Client: The target is a bacterial pleckstrin homology domain-containing protein from Bacillota: MIDFKDSRFIITDKKSNTNVHKNIQAMLNDEERVVEFYVSEKFPVPSEILFTTKRIIICTYEDPELPIFSFLPYSKFIAFSVKNFNQDELENELELYSYYINKMSFEFPGRYDLSLIAKLIGNAIG

The starting nanobody, numbered sequentially along its chain, is: EVQLVESGGGVVQPGGSLRLSCVASRITFPLYLMAWYRQTPGNQRDWLATITFYDIKFYADSVKGRFTVSRDNAKNTVYLQMNSLRPEDTALYYCRDLDDGYWGQGTLVTVSS

Folding the sequences together gives this model.
Amino acid sequence: MIDFKDSRFIITDKKSNTNVHKNIQAMLNDEERVVEFYVSEKFPVPSEILFTTKRIIICTYEDPELPIFSFLPYSKFIAFSVKNFNQDELENELELYSYYINKMSFEFPGRYDLSLIAKLIGNAIG
Amino acid sequence: EVQLVESGGGVVQPGGSLRLSCVASRITFPLYLMAWYRQTPGNQRDWLATITFYDIKFYADSVKGRFTVSRDNAKNTVYLQMNSLRPEDTALYYCRDLDDGYWGQGTLVTVSS
Repeated sequence: MIDFKDSRFIITDKKSNTNVHKNIQAMLNDEERVVEFYVSEKFPVPSEILFTTKRIIICTYEDPELPIFSFLPYSKFIAFSVKNFNQDELENELELYSYYINKMSFEFPGRYDLSLIAKLIGNAIG
Repeated sequence: EVQLVESGGGVVQPGGSLRLSCVASRITFPLYLMAWYRQTPGNQRDWLATITFYDIKFYADSVKGRFTVSRDNAKNTVYLQMNSLRPEDTALYYCRDLDDGYWGQGTLVTVSS
């Protein structure tokens, strides 16, 4: 089971946030919505990563028969940093800081605009 | 209750290829997590591959590089493309709904030397 301490997720794909499977929908709060939906195919483990209106939900596949869902409320982070070039040949990056996890980072292909995620997290922390 | 029907099994020479299909019916939405297993007489079913609704794919070491899992959510179908088949791949192949634990009936693959 991943403890997320000093973790780094390499995003490889983005999925539609309007095609969210009912099994995932069933775990959301009544007013909670999925805003961005990403996939990390390899690093650190294969994962589905959802940025919702309130938190990050990460489905990890350490055991490919038994995925684990982890829920990381934005309000429990103390700071974040965003590198948002929004250009295909560059990499974008989100870093989140908390006392327990220390640093959690997500690397994105440069074509993925991080502005909406930055707004969501900033509203929740600030 | 989900119903799973595998097809595409048959007899093939070593080095050959087969494509298995698994159609899910009696469902109200596409399944989240689907897997392929195989079983030889006297043994437990061995996990081979898993695919998520979002196309993350996993393979057992014994088939990695030779087998490819894929899915078509519009058809509620999961596929197993098996290449470079070997006599030890001879088995009854099952798909499994990992959401609820249901199994298909299986489709027989024979790789004859």

Consultant: The structures and binding effects here may be plausible, but they are computed, not measured.

Client: What happens with leucine 31 to phenylalanine and phenylalanine 53 to leucine?

Consultant: Leu31 in CDR1 grazes the target's His21, while Phe53 in CDR2 rests against Asn19 and His21. The pair is predicted to be harmful. Both new residues touch target Asn19, and Leu53 trades His21 for Val20. Losing that ring contact may matter.

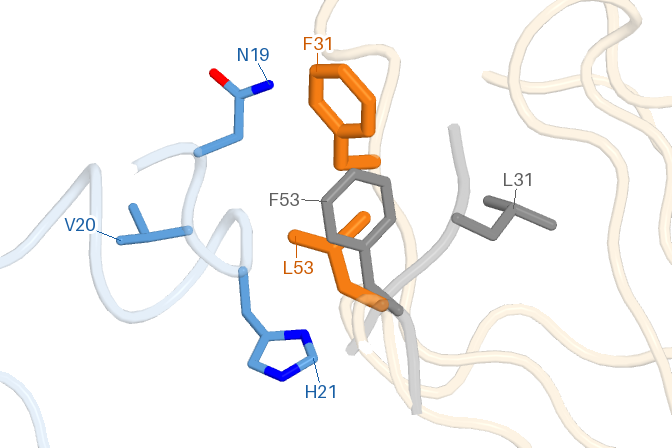
Leucine 31 to phenylalanine and phenylalanine 53 to leucine near target Asn19, Val20 and His21, with old side chains gray, new ones orange and target residues blue. Dashes in these pictures mark polar contacts in a single prediction; the text goes by what most predictions agree on, which may be fewer bonds.

Client: And phenylalanine 29 to glutamine?

Consultant: This CDR1 residue lies against target His21 and Lys22. The substitution is predicted to be harmless, though not adopted. Glutamine keeps those contacts and hydrogen-bonds to Lys22's backbone, so a ring seems unnecessary here.

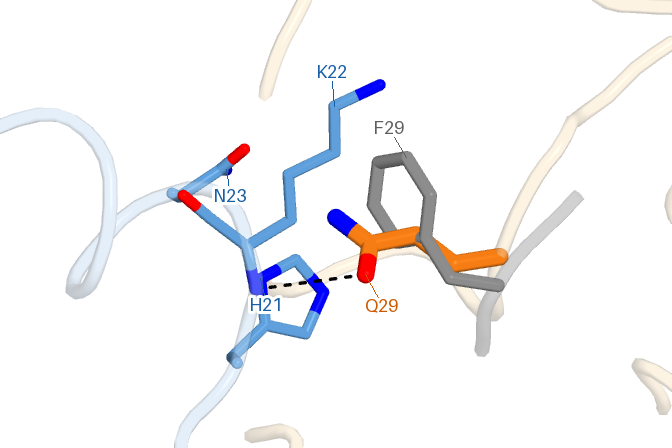
Phenylalanine 29 to glutamine beside target His21, Lys22 and Asn23.

Client: What about tyrosine 54 to methionine?

Consultant: Tyr54 in CDR2 contacts target Lys15, Ile24, Phe37 and Glu48, and hydrogen-bonds to the backbone of Asn19 and His21. Predicted affinity rises, making this variant the reference. Methionine gives up those bonds and Ile24 but reaches Val39 and Leu50. Its flexible, nonpolar chain probably fits these strand residues better.

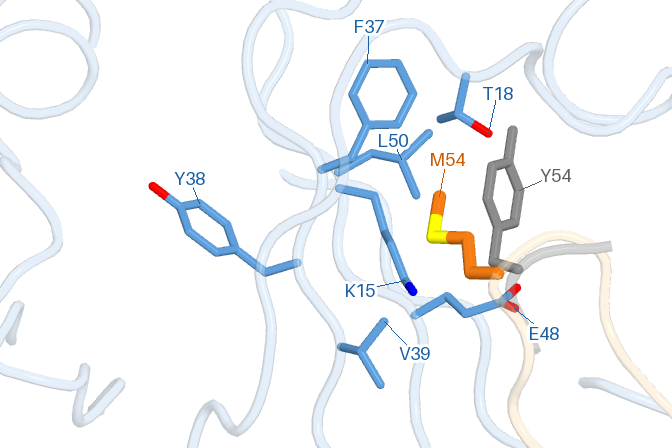
Tyrosine 54 to methionine among target Lys15, Phe37, Val39, Glu48 and Leu50.

Client: Then phenylalanine 53 to glutamine with methionine 54 to asparagine?

Consultant: Phe53 now touches target Thr18 and Asn19, and Met54 occupies that strand patch. Predicted affinity falls. Gln53 retains only Asn19, while Asn54 hydrogen-bonds to Glu48 but loses Val39 and Leu50. The polar bond may not repay the lost hydrophobic packing.

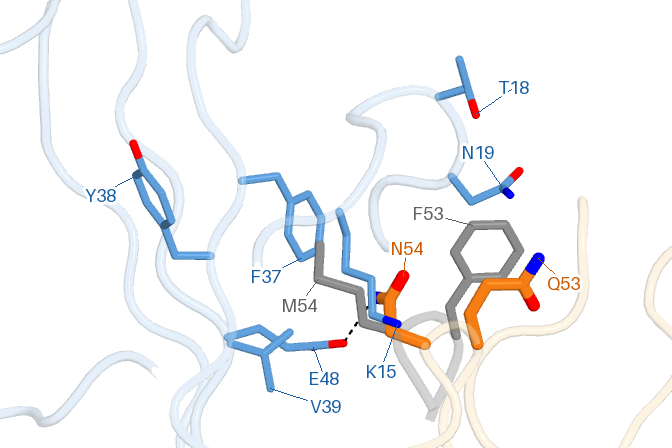
Phenylalanine 53 to glutamine and methionine 54 to asparagine near target Asn19, Phe37 and Glu48.

Client: How does leucine 98 to phenylalanine fare?

Consultant: Leu98 in CDR3 leans on target Glu65. The substitution is predicted to be very harmful. Phenylalanine still touches Glu65, but the binder's Thr50 loses its packing and backbone hydrogen bond with target Pro64, suggesting that the ring displaces this loop.

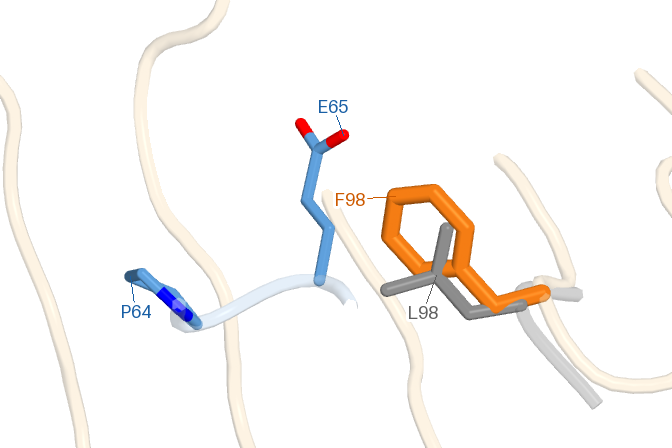
Leucine 98 to phenylalanine beside target Pro64 and Glu65.

Client: Suppose we combine proline 30 to tyrosine and phenylalanine 58 to leucine?

Consultant: Pro30 in CDR1 touches target Asn19, and Phe58 in CDR2 covers Pro46, Tyr61 and Pro64. The combination is predicted to be helpful and becomes the reference. Both replacements keep those partners, while the binder's Leu31 gains a backbone hydrogen bond with target Lys22 and its Tyr32 shifts toward that lysine. CDR1 may settle better, but neither substitution can take sole credit.

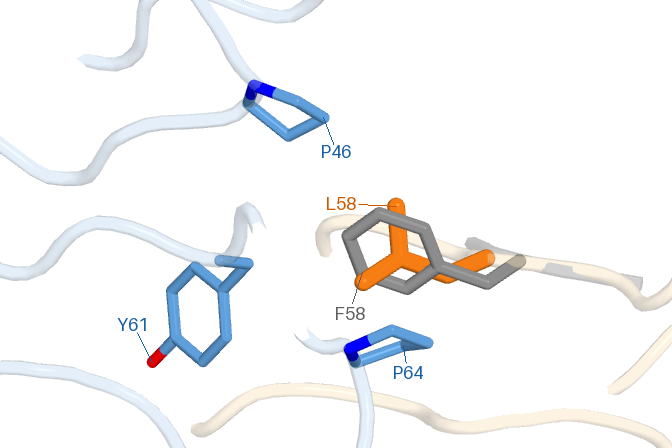
Phenylalanine 58 to leucine against target Pro46, Tyr61 and Pro64.

Client: What of threonine 50 to phenylalanine plus methionine 54 to leucine?

Consultant: Thr50 in CDR2 hydrogen-bonds to target Pro64's backbone, and Met54 spans Lys15, Phe37, Tyr38, Val39 and Glu48. Predicted affinity falls sharply. Leu54 keeps all but Tyr38. Phe50 meets Tyr61 and Pro64 but cannot form the bond, and the binder's Trp47 and Leu98 lose target Glu65. Crowding at position 50 is a plausible cause.

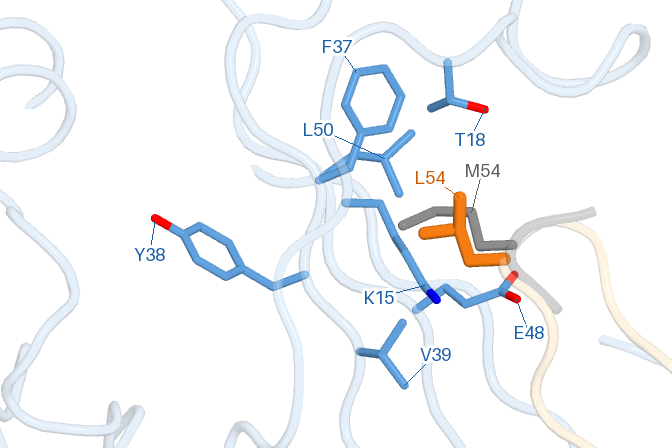
Methionine 54 to leucine near target Phe37, Tyr38, Val39 and Glu48.

Client: And tyrosine 30 to proline with methionine 54 to phenylalanine?

Consultant: Tyr30 contacts target Asn19, while Met54 sits on the strands. This pair is predicted to be strongly harmful. Pro30 finds no stable partner, and Phe54 leaves Tyr38, Val39 and Glu48 for Asn17 and Asn19. A rigid ring may be unable to follow methionine's path.

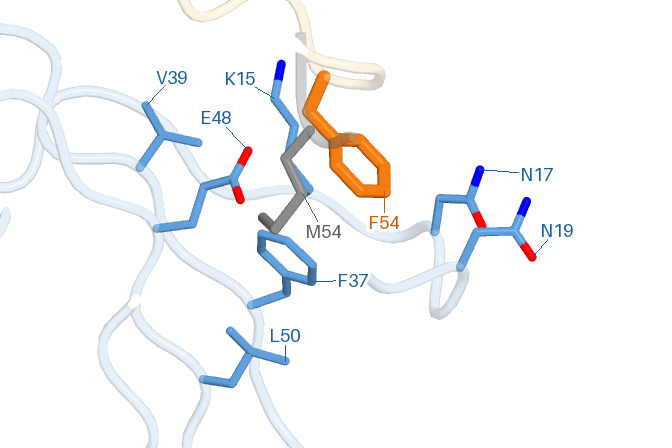
Methionine 54 to phenylalanine near target Asn17, Asn19, Phe37 and Val39.

Client: How about tyrosine 30 to methionine and leucine 58 to valine?

Consultant: Tyr30 touches target Asn19, and Leu58 meets Pro46, Tyr61 and Pro64. Predicted affinity falls. Met30 preserves its contact, but Val58 loses Tyr61, perhaps because it is too short.

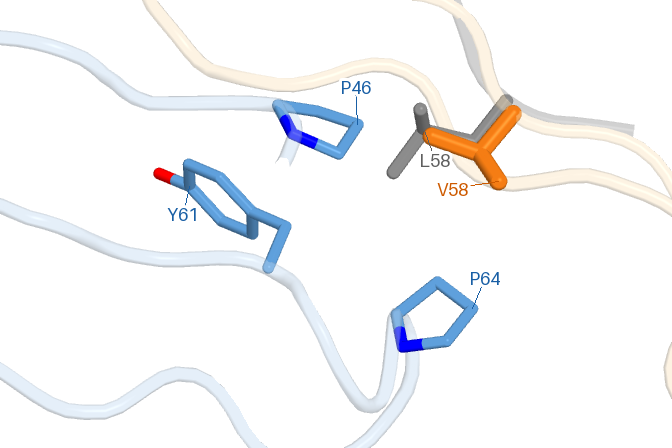
Leucine 58 to valine beside target Pro46, Tyr61 and Pro64.

Client: What if phenylalanine 29 to glutamine accompanies tyrosine 30 to proline?

Consultant: In the reference, Phe29 has no consistent partner and Tyr30 rests on target Asn19. Predicted affinity rises, and both substitutions carry forward. Gln29 reaches Lys22, Pro30 keeps Asn19, and the binder's Tyr32 regains target Val20 and His21. Glutamine alone was neutral earlier, so its benefit may depend on context. Proline's presence here also suggests that Phe54 caused the earlier pair's drop.

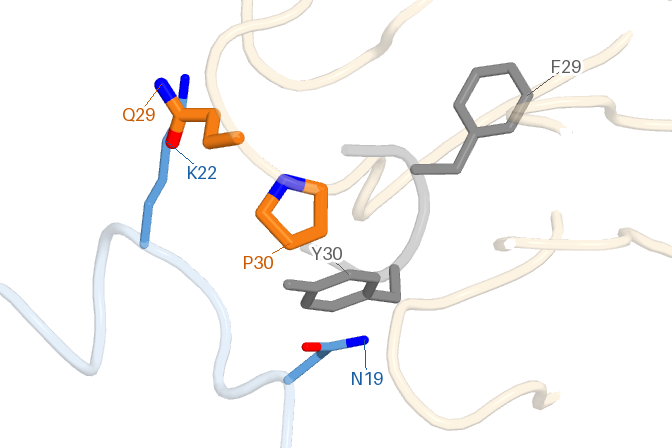
Phenylalanine 29 to glutamine and tyrosine 30 to proline near target Asn19 and Lys22, with the old binder laid onto the new pose.

Client: What comes of tyrosine 32 to serine with threonine 52 to arginine?

Consultant: Tyr32 in CDR1 lies along target Val20, His21 and Lys22, hydrogen-bonding to Val20's backbone. Thr52 in CDR2 bonds to Glu48 and touches Tyr61. Predicted affinity falls steeply, and no reliable binding arrangement emerges. Serine may leave a gap, or arginine may be too bulky.

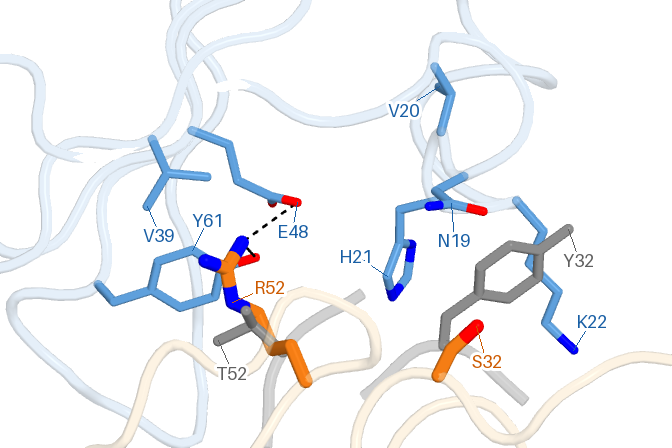
Tyrosine 32 to serine and threonine 52 to arginine near target Val20, His21, Glu48 and Tyr61.

Client: And threonine 52 to isoleucine alongside aspartate 99 to proline?

Consultant: Thr52 bonds to target Glu48, while Asp99 in CDR3 bonds to His21 and touches Lys22. These are predicted to be very harmful together, leaving the binder's placement uncertain. Neither new side chain can hydrogen-bond, and proline could distort CDR3, so either might be responsible.

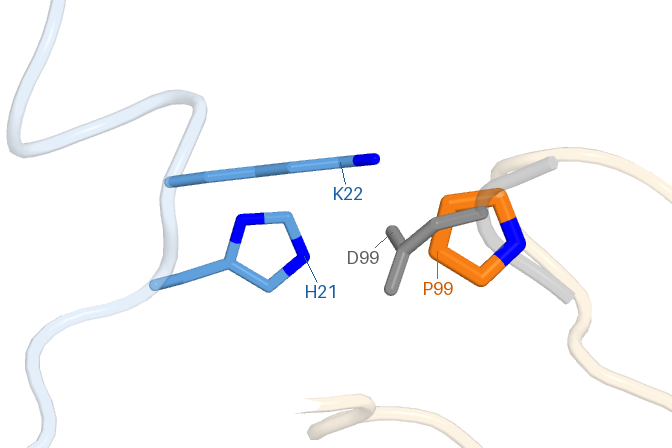
Aspartate 99 to proline near target His21 and Lys22, with the variant laid onto the earlier design's pose.

Client: What does tyrosine 32 to tryptophan do?

Consultant: Tyr32 covers the target loop from Val20 to Lys22. The substitution is predicted to be harmless, and the reference stands. Tryptophan reproduces the packing and the bond to Val20's backbone, so either hydrogen-bonding aromatic seems suitable.

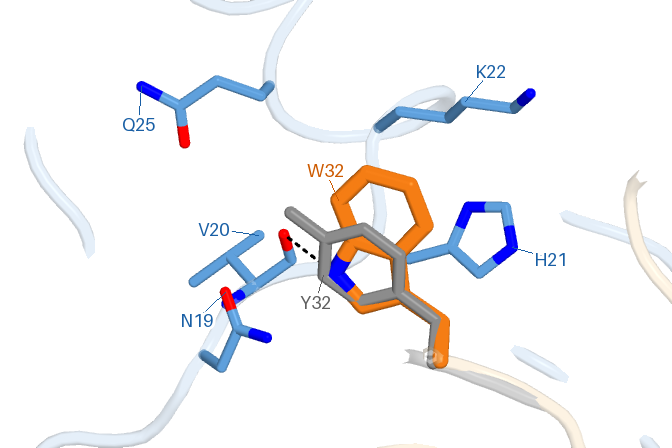
Tyrosine 32 to tryptophan beside target Val20, His21 and Lys22.

Client: And aspartate 55 to leucine?

Consultant: Asp55 in CDR2 only brushes target Glu48. Even so, predicted affinity falls sharply. Leucine makes no lasting contact, and the binder's Pro30, Tyr32 and Phe53 lose target Asn19, Lys22 and His21, respectively. Its own contacts don't explain this; aspartate may support CDR2's shape.

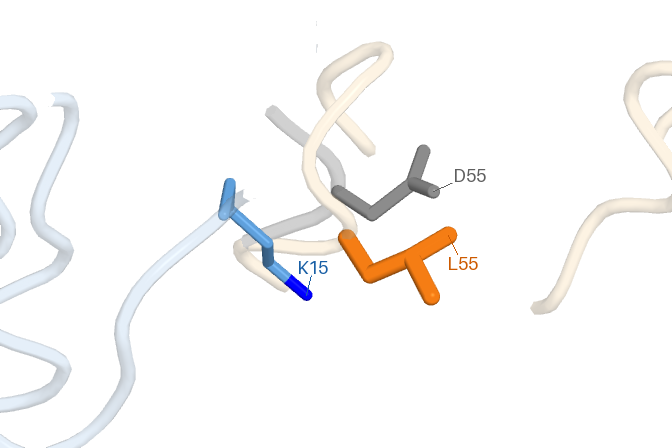
Aspartate 55 to leucine near target Lys15.

Client: What about threonine 50 to serine with arginine 96 to phenylalanine?

Consultant: Thr50 bonds to target Pro64's backbone, and Arg96 in CDR3 scarcely reaches Glu65. The variant is predicted to be severely harmful, with no dependable docking geometry. Serine retains a hydroxyl, so losing the positive charge near Glu65 may matter more, though neither substitution is isolated.

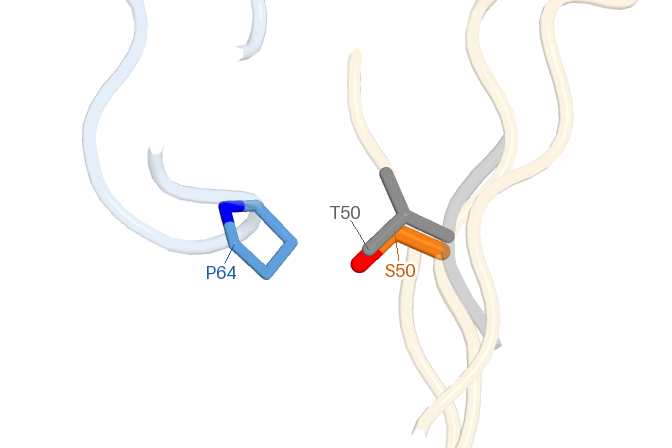
Threonine 50 to serine beside target Pro64.

Client: How do phenylalanine 53 to leucine and methionine 54 to alanine fare?

Consultant: Phe53 now nestles among target His21, Ile24, Glu48 and Cys59, with Met54 on the adjoining strands. Predicted affinity falls a long way. Leu53 touches only Asn19, and Ala54 loses Tyr38 and Val39 despite a backbone hydrogen bond to Lys15. Both sites are probably underfilled.

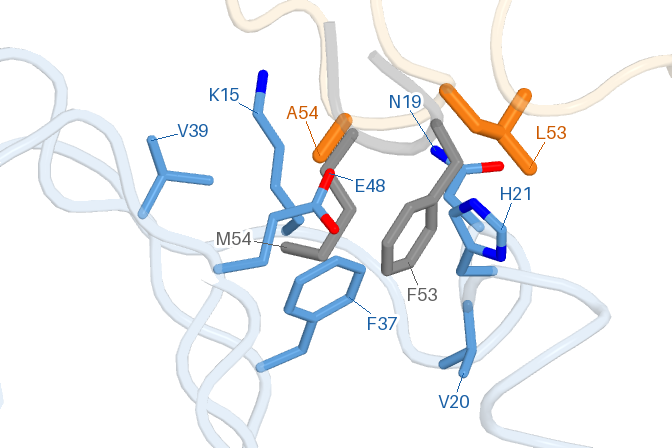
Phenylalanine 53 to leucine and methionine 54 to alanine near target Asn19, His21, Phe37 and Val39.

Client: And phenylalanine 53 to leucine with leucine 98 to tyrosine?

Consultant: Phe53 fills that same site, and Leu98 touches target Glu65. The pairing is predicted to be highly harmful. Tyr98 adds a hydrogen bond to Glu65, but Leu53 again retreats to Asn19. Both losing the ring at 53 and adding one at 98 could contribute, judging by earlier variants.

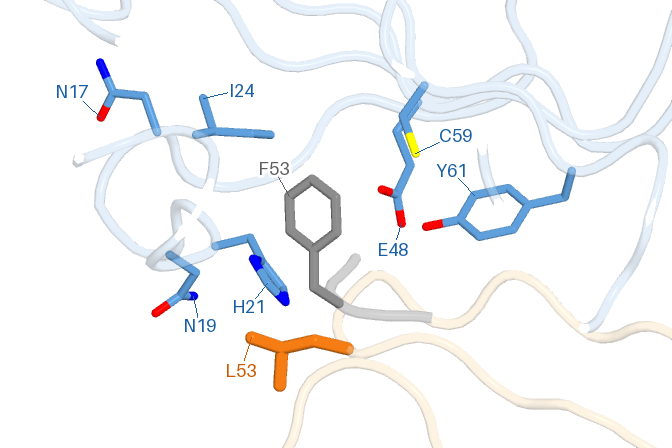
Phenylalanine 53 to leucine near target Asn19, His21, Ile24 and Cys59.

Client: What happens with leucine 33 to tyrosine?

Consultant: Leu33 in CDR1 bridges target His21, Tyr61 and Pro67. Predicted affinity falls. Tyrosine bonds to Pro64's backbone but loses His21, and the binder's Pro30 and Tyr32 lose contacts with target Asn19, Val20 and Lys22. The larger ring probably shifts CDR1.

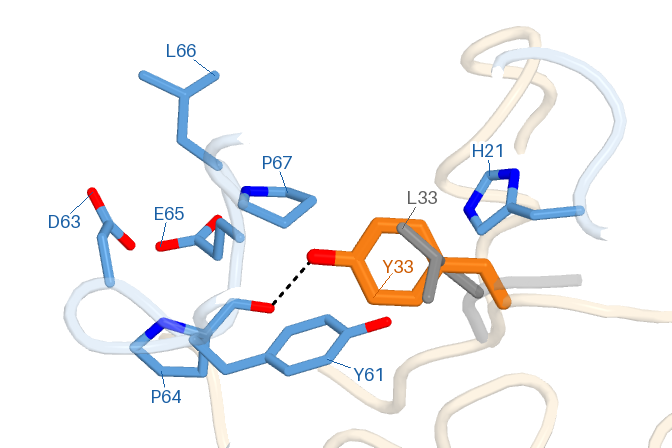
Leucine 33 to tyrosine among target His21, Tyr61, Pro64 and Pro67.

Client: Which design is best overall?

Consultant: The one carrying phenylalanine 29 to glutamine, tyrosine 54 to methionine and phenylalanine 58 to leucine, with Pro30 restored. Its interface is confidently modelled, and its predicted affinity is far above the start's: EVQLVESGGGVVQPGGSLRLSCVASRITQPLYLMAWYRQTPGNQRDWLATITFMDIKLYADSVKGRFTVSRDNAKNTVYLQMNSLRPEDTALYYCRDLDDGYWGQGTLVTVSS

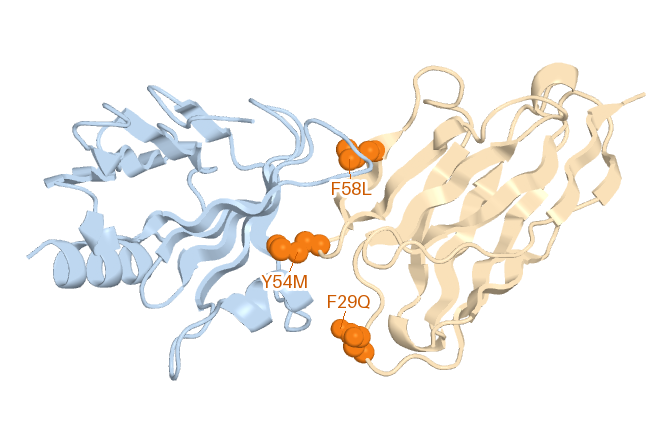
The whole final complex, with the target pale blue, the binder pale orange and side chains differing from the start as orange spheres.

Client: So what does this target want from a binder?

Consultant: The predictions favor flexible, nonpolar Met54 on the target strands around Phe37 and Val39, flanked by aromatic Phe53 against His21 and Ile24. Binder position 32 suits tyrosine or tryptophan along target Val20 to Lys22, where the binder's Gln29, Asp99 and Asp100 add contacts, the last through a salt bridge to Lys22.

Around target Tyr61, Pro64 and Glu65, they favor leucines at binder positions 33, 58 and 98, supported by the framework's Tyr37 and Trp47. Small hydroxyl side chains at binder positions 50 and 52 bond to target Pro64 and Glu48, respectively, though these positions only ever change in pairs with others.

The predictions argue against rings at binder positions 33 and 98, leucine in place of Asp55 and, less certainly, bulk at 50, smaller residues at 53 and 54, or removing Arg96. An extra hydrogen bond seldom appears to compensate for disturbed packing.